Design review of a nanobody against an alphaproteobacterial DUF488 protein

The starting design was a 117-residue nanobody (VHH) modelled against a DUF488 domain-containing protein from Alphaproteobacteria, possibly one domain of a longer chain. All structures and binding effects described here were predicted by computation, and none was measured.

Target sequence: MQIVTIGYEGATPEAFDRALLDAGVEMVVDVRAMAISRRKGFAKTALRERLASHGINYLHLKGLGDPKPGREAARAGDFARFQRIFGAHMRTCEALADLAILKDLVARQIIALVCYEANAAECHRTVVARAVASSCDCEIVHLGLSGGARIERRRADHRAGEGLAAA

Starting nanobody: QVQLQESGGGLVQAGGSLRLSCKASGITSLLLAMTWYRQAPGKERELVALITSSGITHTVDSVKGRFTISRDNVQNTVYLEMNNLKPEDTAVYYCNAILLGINRNYWGQGTQVTVSS

Co-folded model of the target and the binder:
Amino acid sequence: MQIVTIGYEGATPEAFDRALLDAGVEMVVDVRAMAISRRKGFAKTALRERLASHGINYLHLKGLGDPKPGREAARAGDFARFQRIFGAHMRTCEALADLAILKDLVARQIIALVCYEANAAECHRTVVARAVASSCDCEIVHLGLSGGARIERRRADHRAGEGLAAA
Amino acid sequence: QVQLQESGGGLVQAGGSLRLSCKASGITSLLLAMTWYRQAPGKERELVALITSSGITHTVDSVKGRFTISRDNVQNTVYLEMNNLKPEDTAVYYCNAILLGINRNYWGQGTQVTVSS
Repeated sequence: MQIVTIGYEGATPEAFDRALLDAGVEMVVDVRAMAISRRKGFAKTALRERLASHGINYLHLKGLGDPKPGREAARAGDFARFQRIFGAHMRTCEALADLAILKDLVARQIIALVCYEANAAECHRTVVARAVASSCDCEIVHLGLSGGARIERRRADHRAGEGLAAA
Repeated sequence: QVQLQESGGGLVQAGGSLRLSCKASGITSLLLAMTWYRQAPGKERELVALITSSGITHTVDSVKGRFTISRDNVQNTVYLEMNNLKPEDTAVYYCNAILLGINRNYWGQGTQVTVSS
């Protein structure tokens, strides 16, 4: 079982779409708090329509988005503060509901989590991917736009599995 | 048009049980999940339980072990079985549906649950 992640920072729409197709992605789950972008082709409607032309489904799970204080902390390089803020967010009802939907989807098809940052280590999508992986033995595949991928193997967490992340 | 109709609310003594129902109609795209929310007077609406299209459930800690969400695919109906009810469970309970494509949330009109001490 695997979950894919990809960021569109510095991407052309063509390179982004090719990376998804090459990885066999069947559905993009947009985990941006706001599915808007000044980058051509990455606002919600443009992205959804273009992915549909490739046979790729689109779903926006905004409950898995990084809240504004978390985004500000990450931009400031304060990743400890980002982890605390986003960790707390992942315990909210909104996030837990969307996480349950995401776990259901990942069990049935190849899902790519999409947000802005090119570096997955700087992005909340990695926290989300790890929360999914805590309930299964799954491989996290972080796509790079230059054709590379970073693979992160996760073993299932046998503690209860309630989807609550450690703060 | 997606329409949600809640029923099964009422007045019950503490320790009692109720079963809420939410019948969905007019679904034209893939239904991803059905949820129950509640709103007590003067408080914000809060999630109670969620069930996905494949039957994965999530129940919030405050009601875990007391409330169970379930669904009947034949009747397009989602249930919330509420046991060992407490006065703090008093609220208007709302059904919500989440559909594929446009991440739309559809809401019912709500059903009142009142738990007397």

Residues are numbered sequentially along each chain, without an antibody numbering scheme. The nanobody sat across a target helix and a neighbouring strand. Its framework residue Leu47 met the helix at Cys93, while CDR2 followed it past Leu96, Ala97, Ala100 and Asp104. From CDR1 and CDR3, the binder's Ala33 and Ile98 touched the helix at Ile101, and its Leu32 and Leu100 touched the strand at Leu59. A script chose the edits, applying them at each step to the running best.

The first step was H58F in CDR2, where the histidine had rested on the target's Leu96. The edit raised predicted affinity greatly and was carried forward. Phe58 kept that contact, and the binder's Leu100 gained one with the target's Met27. A nonpolar ring probably suited this greasy stretch of helix better than a polar imidazole.

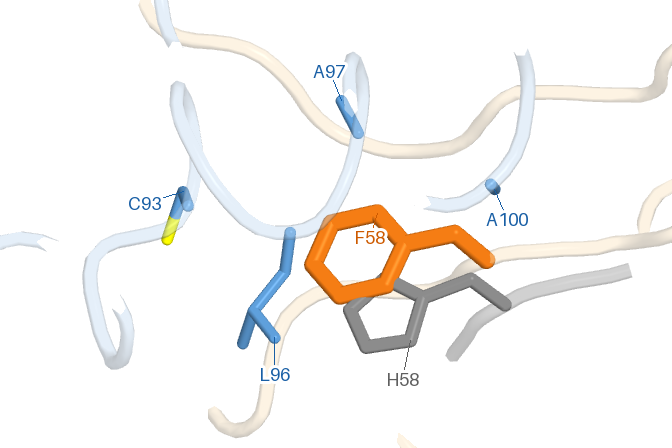
H58F beside the target's Cys93, Leu96, Ala97 and Ala100, with the old side chain gray, the new one orange and target residues blue. Here and below, any dashes link polar atoms that lie close in one sampled model; the text follows the consensus of the predictions, so the two can differ.

Step two paired L50P and F58Y in CDR2. Leu50 had lain against the target's Ala97 and Ile101, and Phe58 against Leu96. With these edits, the modelled complex seemed far more loosely bound, and they were dropped. No reliable binding pose emerged. Proline may have distorted the binder's strand, or the tyrosine hydroxyl may have fitted poorly against nonpolar surface.

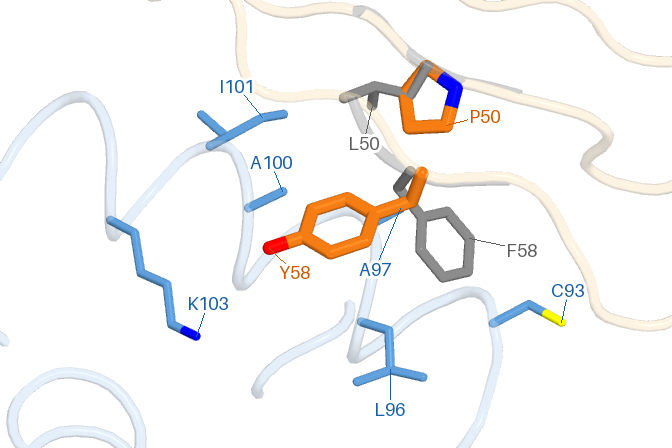
F58Y and L50P overlaid on the earlier pose, near the target's Leu96, Ala97 and Ile101.

Step three made L32M in CDR1, replacing a leucine that touched the target's Leu59. Benchmarked against the running best, the variant ranked lower for predicted binding and was set aside. Met32 lay on the target's Leu105 instead. A flexible, unbranched chain may have filled the space between strand and helix less snugly.

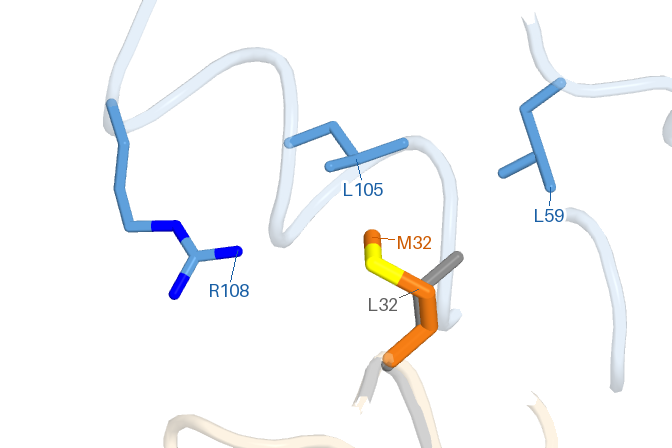
L32M with the target's Leu59, Leu105 and Arg108.

Step four combined S54R in CDR2 with I98F in CDR3. Ser54 had hydrogen-bonded to the target's Asp104, and Ile98 had only grazed Ile101. Together the edits raised predicted affinity greatly, giving a new running best. Arg54 made a backbone hydrogen bond to the target's Asp104 and lay along Asp104, Ala107 and Arg108, while Phe98 reached Leu59. The binder's Leu32 moved from Leu59 to the target's Asp104 and Leu105, and its Leu30 met Arg108. Its Leu50 left Ala97, and its Ser53 stopped bonding to Asp104. Both larger side chains plausibly covered more surface, though this step could not divide the credit.

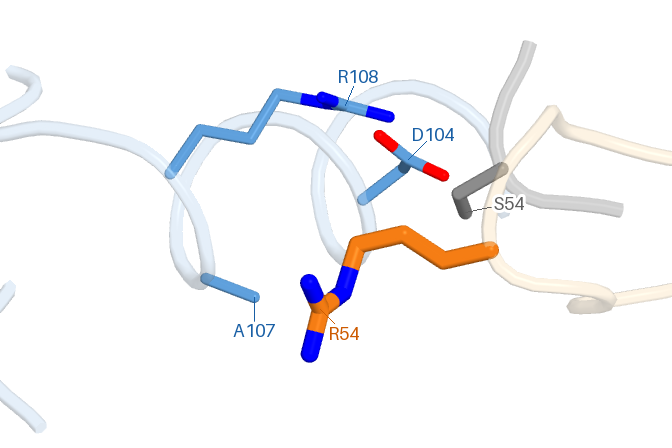
S54R with the target's Asp104, Ala107 and Arg108.

Step five joined L31I in CDR1 to S53P in CDR2. Leu31 had no steady partner, whereas Ser53 hydrogen-bonded to the target's Arg108. With both edits, the predicted complex seemed more loosely bound, and the pair was dropped. Ile31 also found no partner, and Pro53 only brushed the target's Asp104 and Arg108. The binder regained packing on Leu59 and Ala97, but its Leu30 left Arg108 and its Asn103 lost a hydrogen bond to the backbone of the target's Tyr58. These mixed changes did not single out a cause.

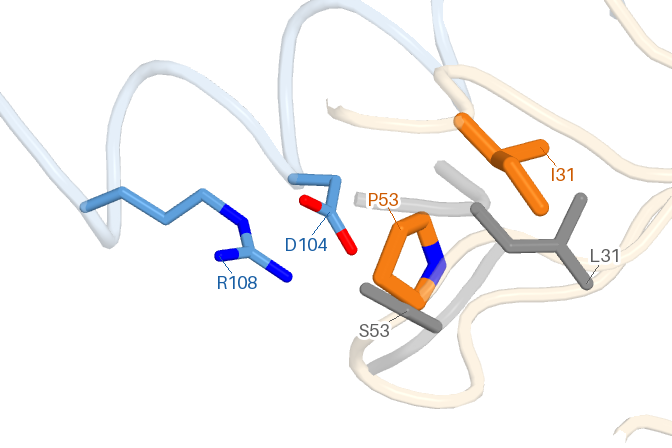
S53P and L31I, shown with the target's Asp104 and Arg108.

Step six was F98L, at the CDR3 ring that rested on the target's Leu59. The variant ranked below the running best for predicted binding, so phenylalanine stayed. Leu98 scarcely reached the target's Leu59 and Ile101. The binder's Leu32 slid back to Leu59, and its Arg54 came close to the target's like-charged Arg108. Leucine was probably too short to stand in for the ring.

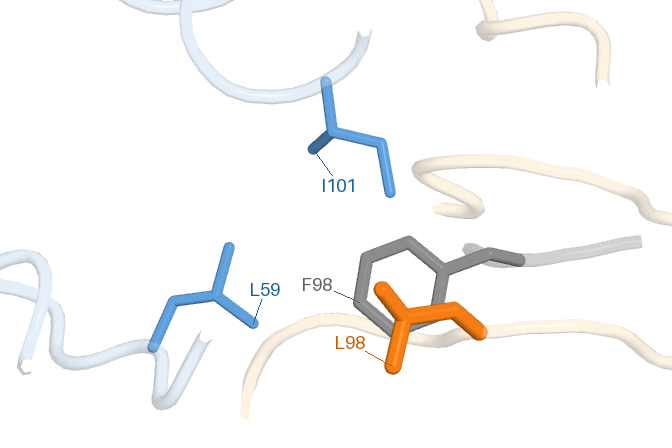
F98L with the target's Leu59 and Ile101.

Step seven tried L30F in CDR1 and R54Q in CDR2. Leu30 had touched the target's Arg108, and Arg54 had spanned Asp104, Ala107 and Arg108. The edits left predicted affinity about unchanged and were not adopted. Phe30 still met Arg108, and Gln54 kept the backbone hydrogen bond and all the packing except that on Ala107. Unless the edits offset each other, a positive charge at binder position 54 was dispensable.

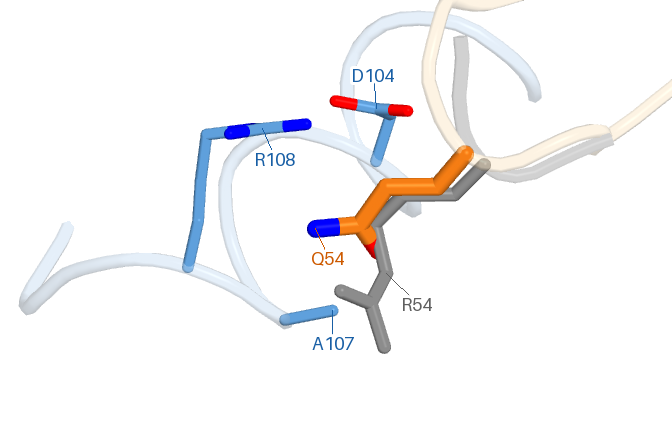
R54Q with the target's Asp104, Ala107 and Arg108.

Step eight made A33W in CDR1, where alanine lightly touched the target's Ile101. With tryptophan, the modelled complex seemed far more loosely bound, and the edit was rejected. Trp33 pressed on the target's Leu59 and Ile101, but the binder's Leu30 and Leu32 lost Arg108 and Asp104, respectively. The bulky indole probably pushed its neighbours off the helix.

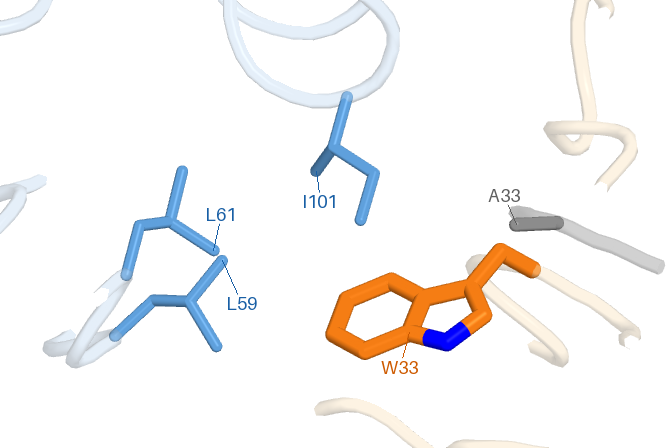
A33W with the target's Leu59, Leu61 and Ile101.

Step nine was I56V in CDR2, at an isoleucine lying on the target's Ala100, Lys103 and Asp104. Compared with the running best, it ranked lower for predicted binding and was not kept. Val56 held all three contacts and added the target's Leu164, while the binder's Leu47 lost Cys93. The shorter side chain may have shifted the fit slightly, but the contacts offered no clear explanation.

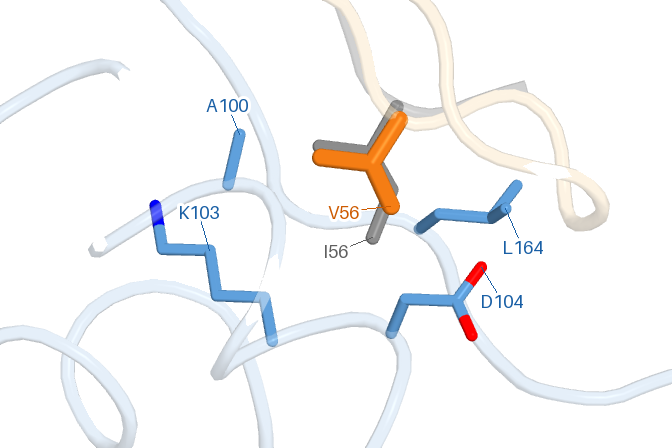
I56V with the target's Ala100, Lys103, Asp104 and Leu164.

Step ten made S53G, replacing the CDR2 serine that hydrogen-bonded to the target's Arg108. This lowered predicted affinity and was discarded. Gly53 bonded through the backbone to the target's Asp104 instead. The binder's Leu32 traded Asp104 for Ile101, and its Leu47 left Cys93. Glycine may have made the loop too flexible.

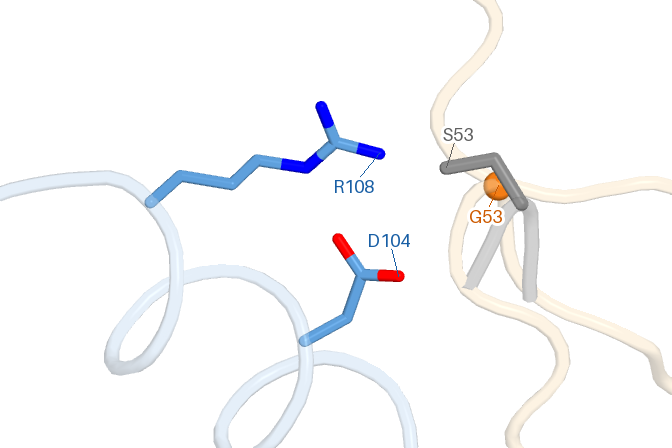
S53G with the target's Asp104 and Arg108.

Step eleven was L100P in CDR3, where leucine touched the target's Met27 and Leu105. With proline, the predicted complex seemed far more loosely bound, so leucine stayed. Pro100 had no lasting contact, the binder's Asn103 lost its bond to the backbone of the target's Tyr58, and Leu47 came off the target's Cys93. Proline likely both removed a hydrophobic anchor and bent the loop.

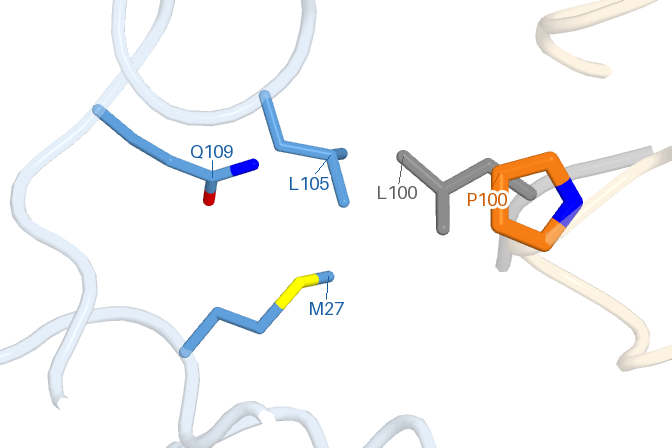
L100P with the target's Met27, Leu105 and Gln109.

Step twelve combined S53P in CDR2 with L99V in CDR3. Ser53 had bonded to the target's Arg108, and Leu99 had no steady contact. Benchmarked against the running best, the variant ranked higher for predicted binding and replaced it. Pro53 again only skimmed the helix, and Val99 had no steady partner. The binder's Leu32, Phe98 and Leu100 gained the target's Leu59, Ile101 and Asn57, respectively, while its Leu30, Leu32 and Asn103 lost their hold on Arg108, Asp104 and Tyr58. Since S53P had fared worse alongside L31I, its companion edit evidently mattered. Valine may have helped shape CDR3, but neither edit was tested alone.

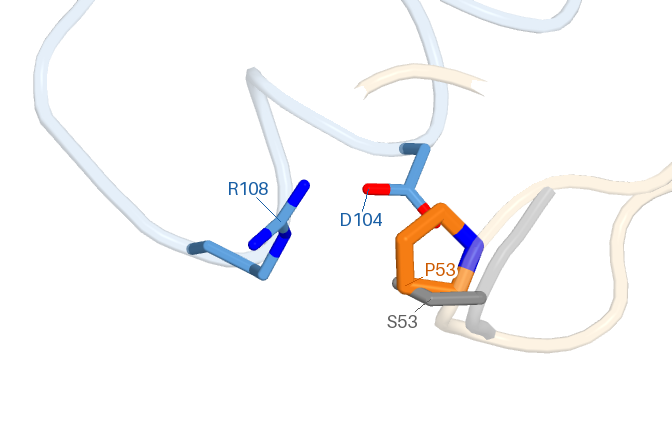
S53P with the target's Asp104 and Arg108.

Step thirteen paired L30K in CDR1 with F98R in CDR3. Leu30 had grazed the target's Met27, Leu105, Arg108 and Gln109, and Phe98 had covered Leu59 and Ile101. The edits kept predicted affinity roughly level and were not carried forward. Lys30 had no stable contact, but Arg98 formed a salt bridge with the target's Asp98 and a hydrogen bond to the backbone of His60. These polar bonds may have compensated for the lost ring packing.

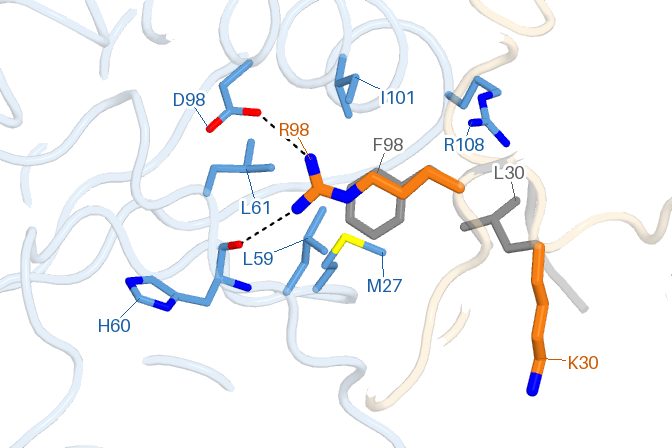
F98R and L30K with the target's Leu59, His60, Asp98, Ile101 and Arg108.

Step fourteen made L50V in CDR2 and L100Y in CDR3. Leu50 had touched the target's Ile101, and Leu100 had lain across Met27, Asn57 and Leu59. With this pair, the modelled complex seemed far more loosely bound, and both were dropped. The variant could not be placed with confidence. Valine may have fallen short of the helix, or tyrosine may have crowded the strands.

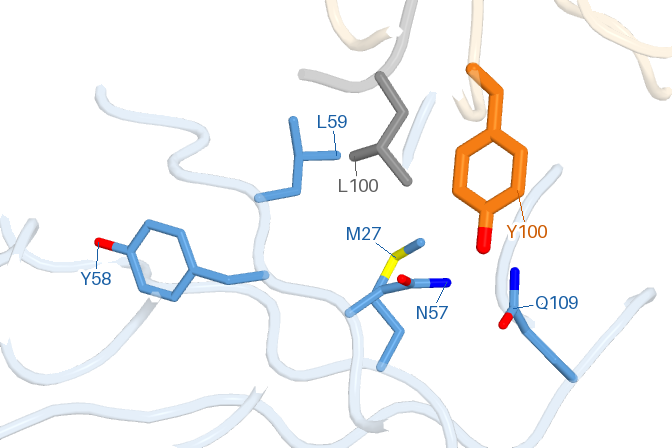
L100Y overlaid on the earlier pose, near the target's Met27, Asn57 and Leu59.

Step fifteen combined G55Q in CDR2 with I102A in CDR3. Gly55 had just brushed the target's Asp104, and Ile102 had leaned on Arg48. The variant ranked below the running best for predicted binding and was set aside. Neither new residue held a contact, and the binder's Leu32, Thr52 and Phe98 lost the target's Leu59, Ala100 and Ile101, respectively, though Leu32 picked up Ile101. Losing the isoleucine's reach or the glycine's backbone freedom could each have been responsible.

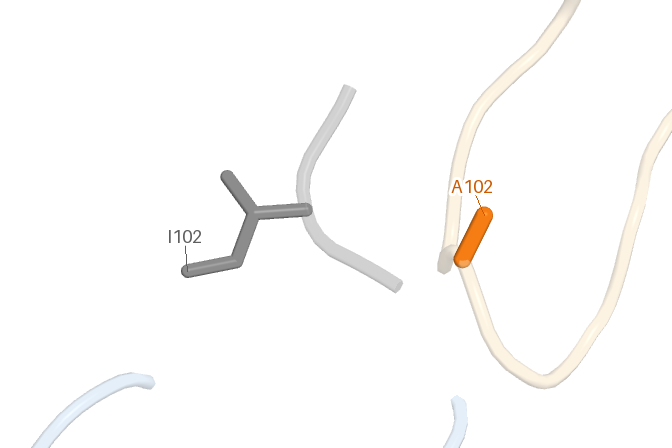
I102A with the earlier binder overlaid on the new pose and no target residue close enough to draw.

Step sixteen tried T52S in CDR2 and L100N in CDR3. Thr52 had rested on the target's Ala100 and Asp104, also hydrogen-bonding to the latter, and Leu100 had covered Met27, Asn57 and Leu59. The edits lowered predicted affinity sharply and were rejected. No dependable pose was found. Both removed nonpolar surface from the interface, a plausible cause, though their shares remained unknown.

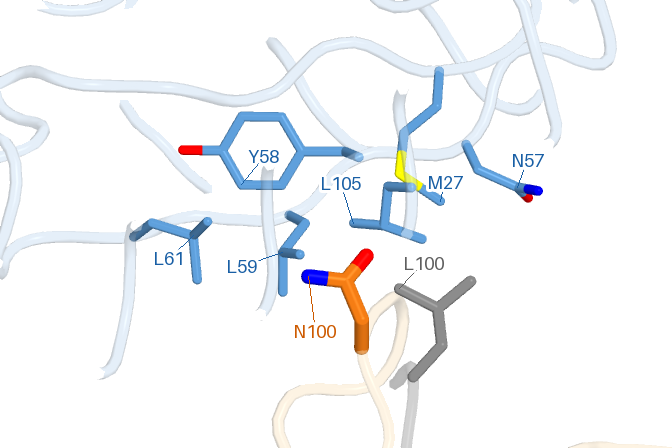
L100N overlaid on the earlier pose, near the target's Met27, Asn57 and Leu59.

Step seventeen joined A33W in CDR1 to F98Y in CDR3. Ala33 had touched the target's Ile101, and Phe98 both Leu59 and Ile101. With these edits, the predicted complex seemed far more loosely bound, and neither was kept. Its pose was too uncertain to read contacts from. Tryptophan alone had already done badly, so crowding at binder position 33 was a sufficient explanation and tyrosine could not be judged.

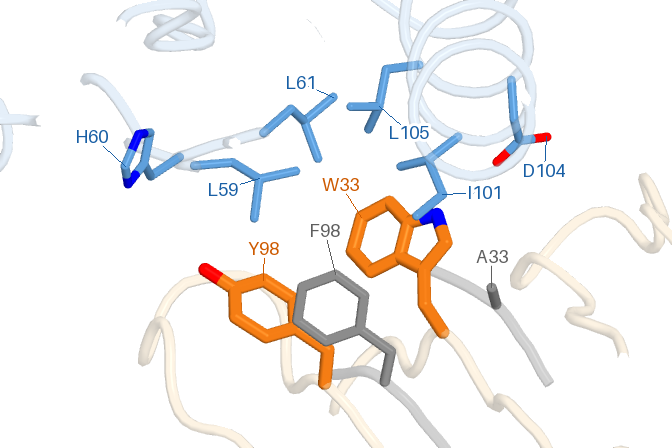
A33W and F98Y with the target's Leu59, Leu61 and Ile101.

Step eighteen was F58I in CDR2, where the ring now covered the target's Cys93, Leu96 and Ala97. Against the running best, the variant ranked far lower for predicted binding and was dropped. Ile58 touched the target's Leu96 and Ala100 instead. Although the binder's Leu30 regained Arg108, its Phe98 lost Ile101 and its Leu100 lost Asn57 and Leu59. Together with the histidine result, this suggested that the site needed a side chain both flat and nonpolar.

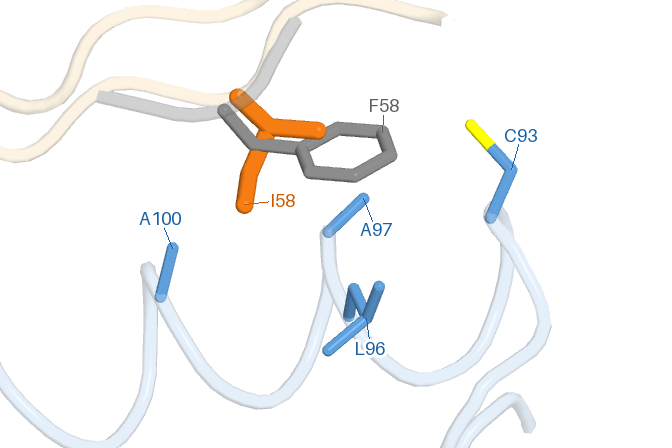
F58I with the target's Cys93, Leu96, Ala97 and Ala100.

The best design overall came from step twelve and carried S53P, S54R, H58F, I98F and L99V. It ranked far above the start for predicted binding, with a confidently modelled interface.

Final nanobody: QVQLQESGGGLVQAGGSLRLSCKASGITSLLLAMTWYRQAPGKERELVALITPRGITFTVDSVKGRFTISRDNVQNTVYLEMNNLKPEDTAVYYCNAFVLGINRNYWGQGTQVTVSS

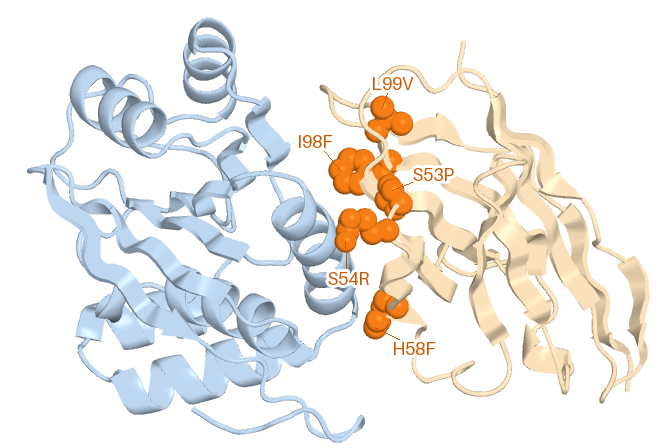
The whole final complex, with the target pale blue, the binder pale orange and side chains that differ from the start as orange spheres.

The predictions favored a largely hydrophobic face spanning the target's helix and adjacent strands. The clearest preference was phenylalanine at binder position 58, over the target's Cys93, Leu96 and Ala97. Binder position 98 did better with phenylalanine than leucine against Leu59 and Ile101, with arginine reaching the target's Asp98 as a possible alternative. Leucine was favored at binder positions 32 and 100, isoleucine at 56, and a small residue at 33. Near the target's Asp104 and Arg108, a long arginine or glutamine at binder position 54 appeared acceptable. The binder's Leu50, Thr52, Gly55 and Ile102 looked worth retaining, although each was changed only in a pair. The predictions disfavored tryptophan at binder position 33, glycine at 53, proline at 100, and smaller aliphatic replacements for the rings at 58 and 98.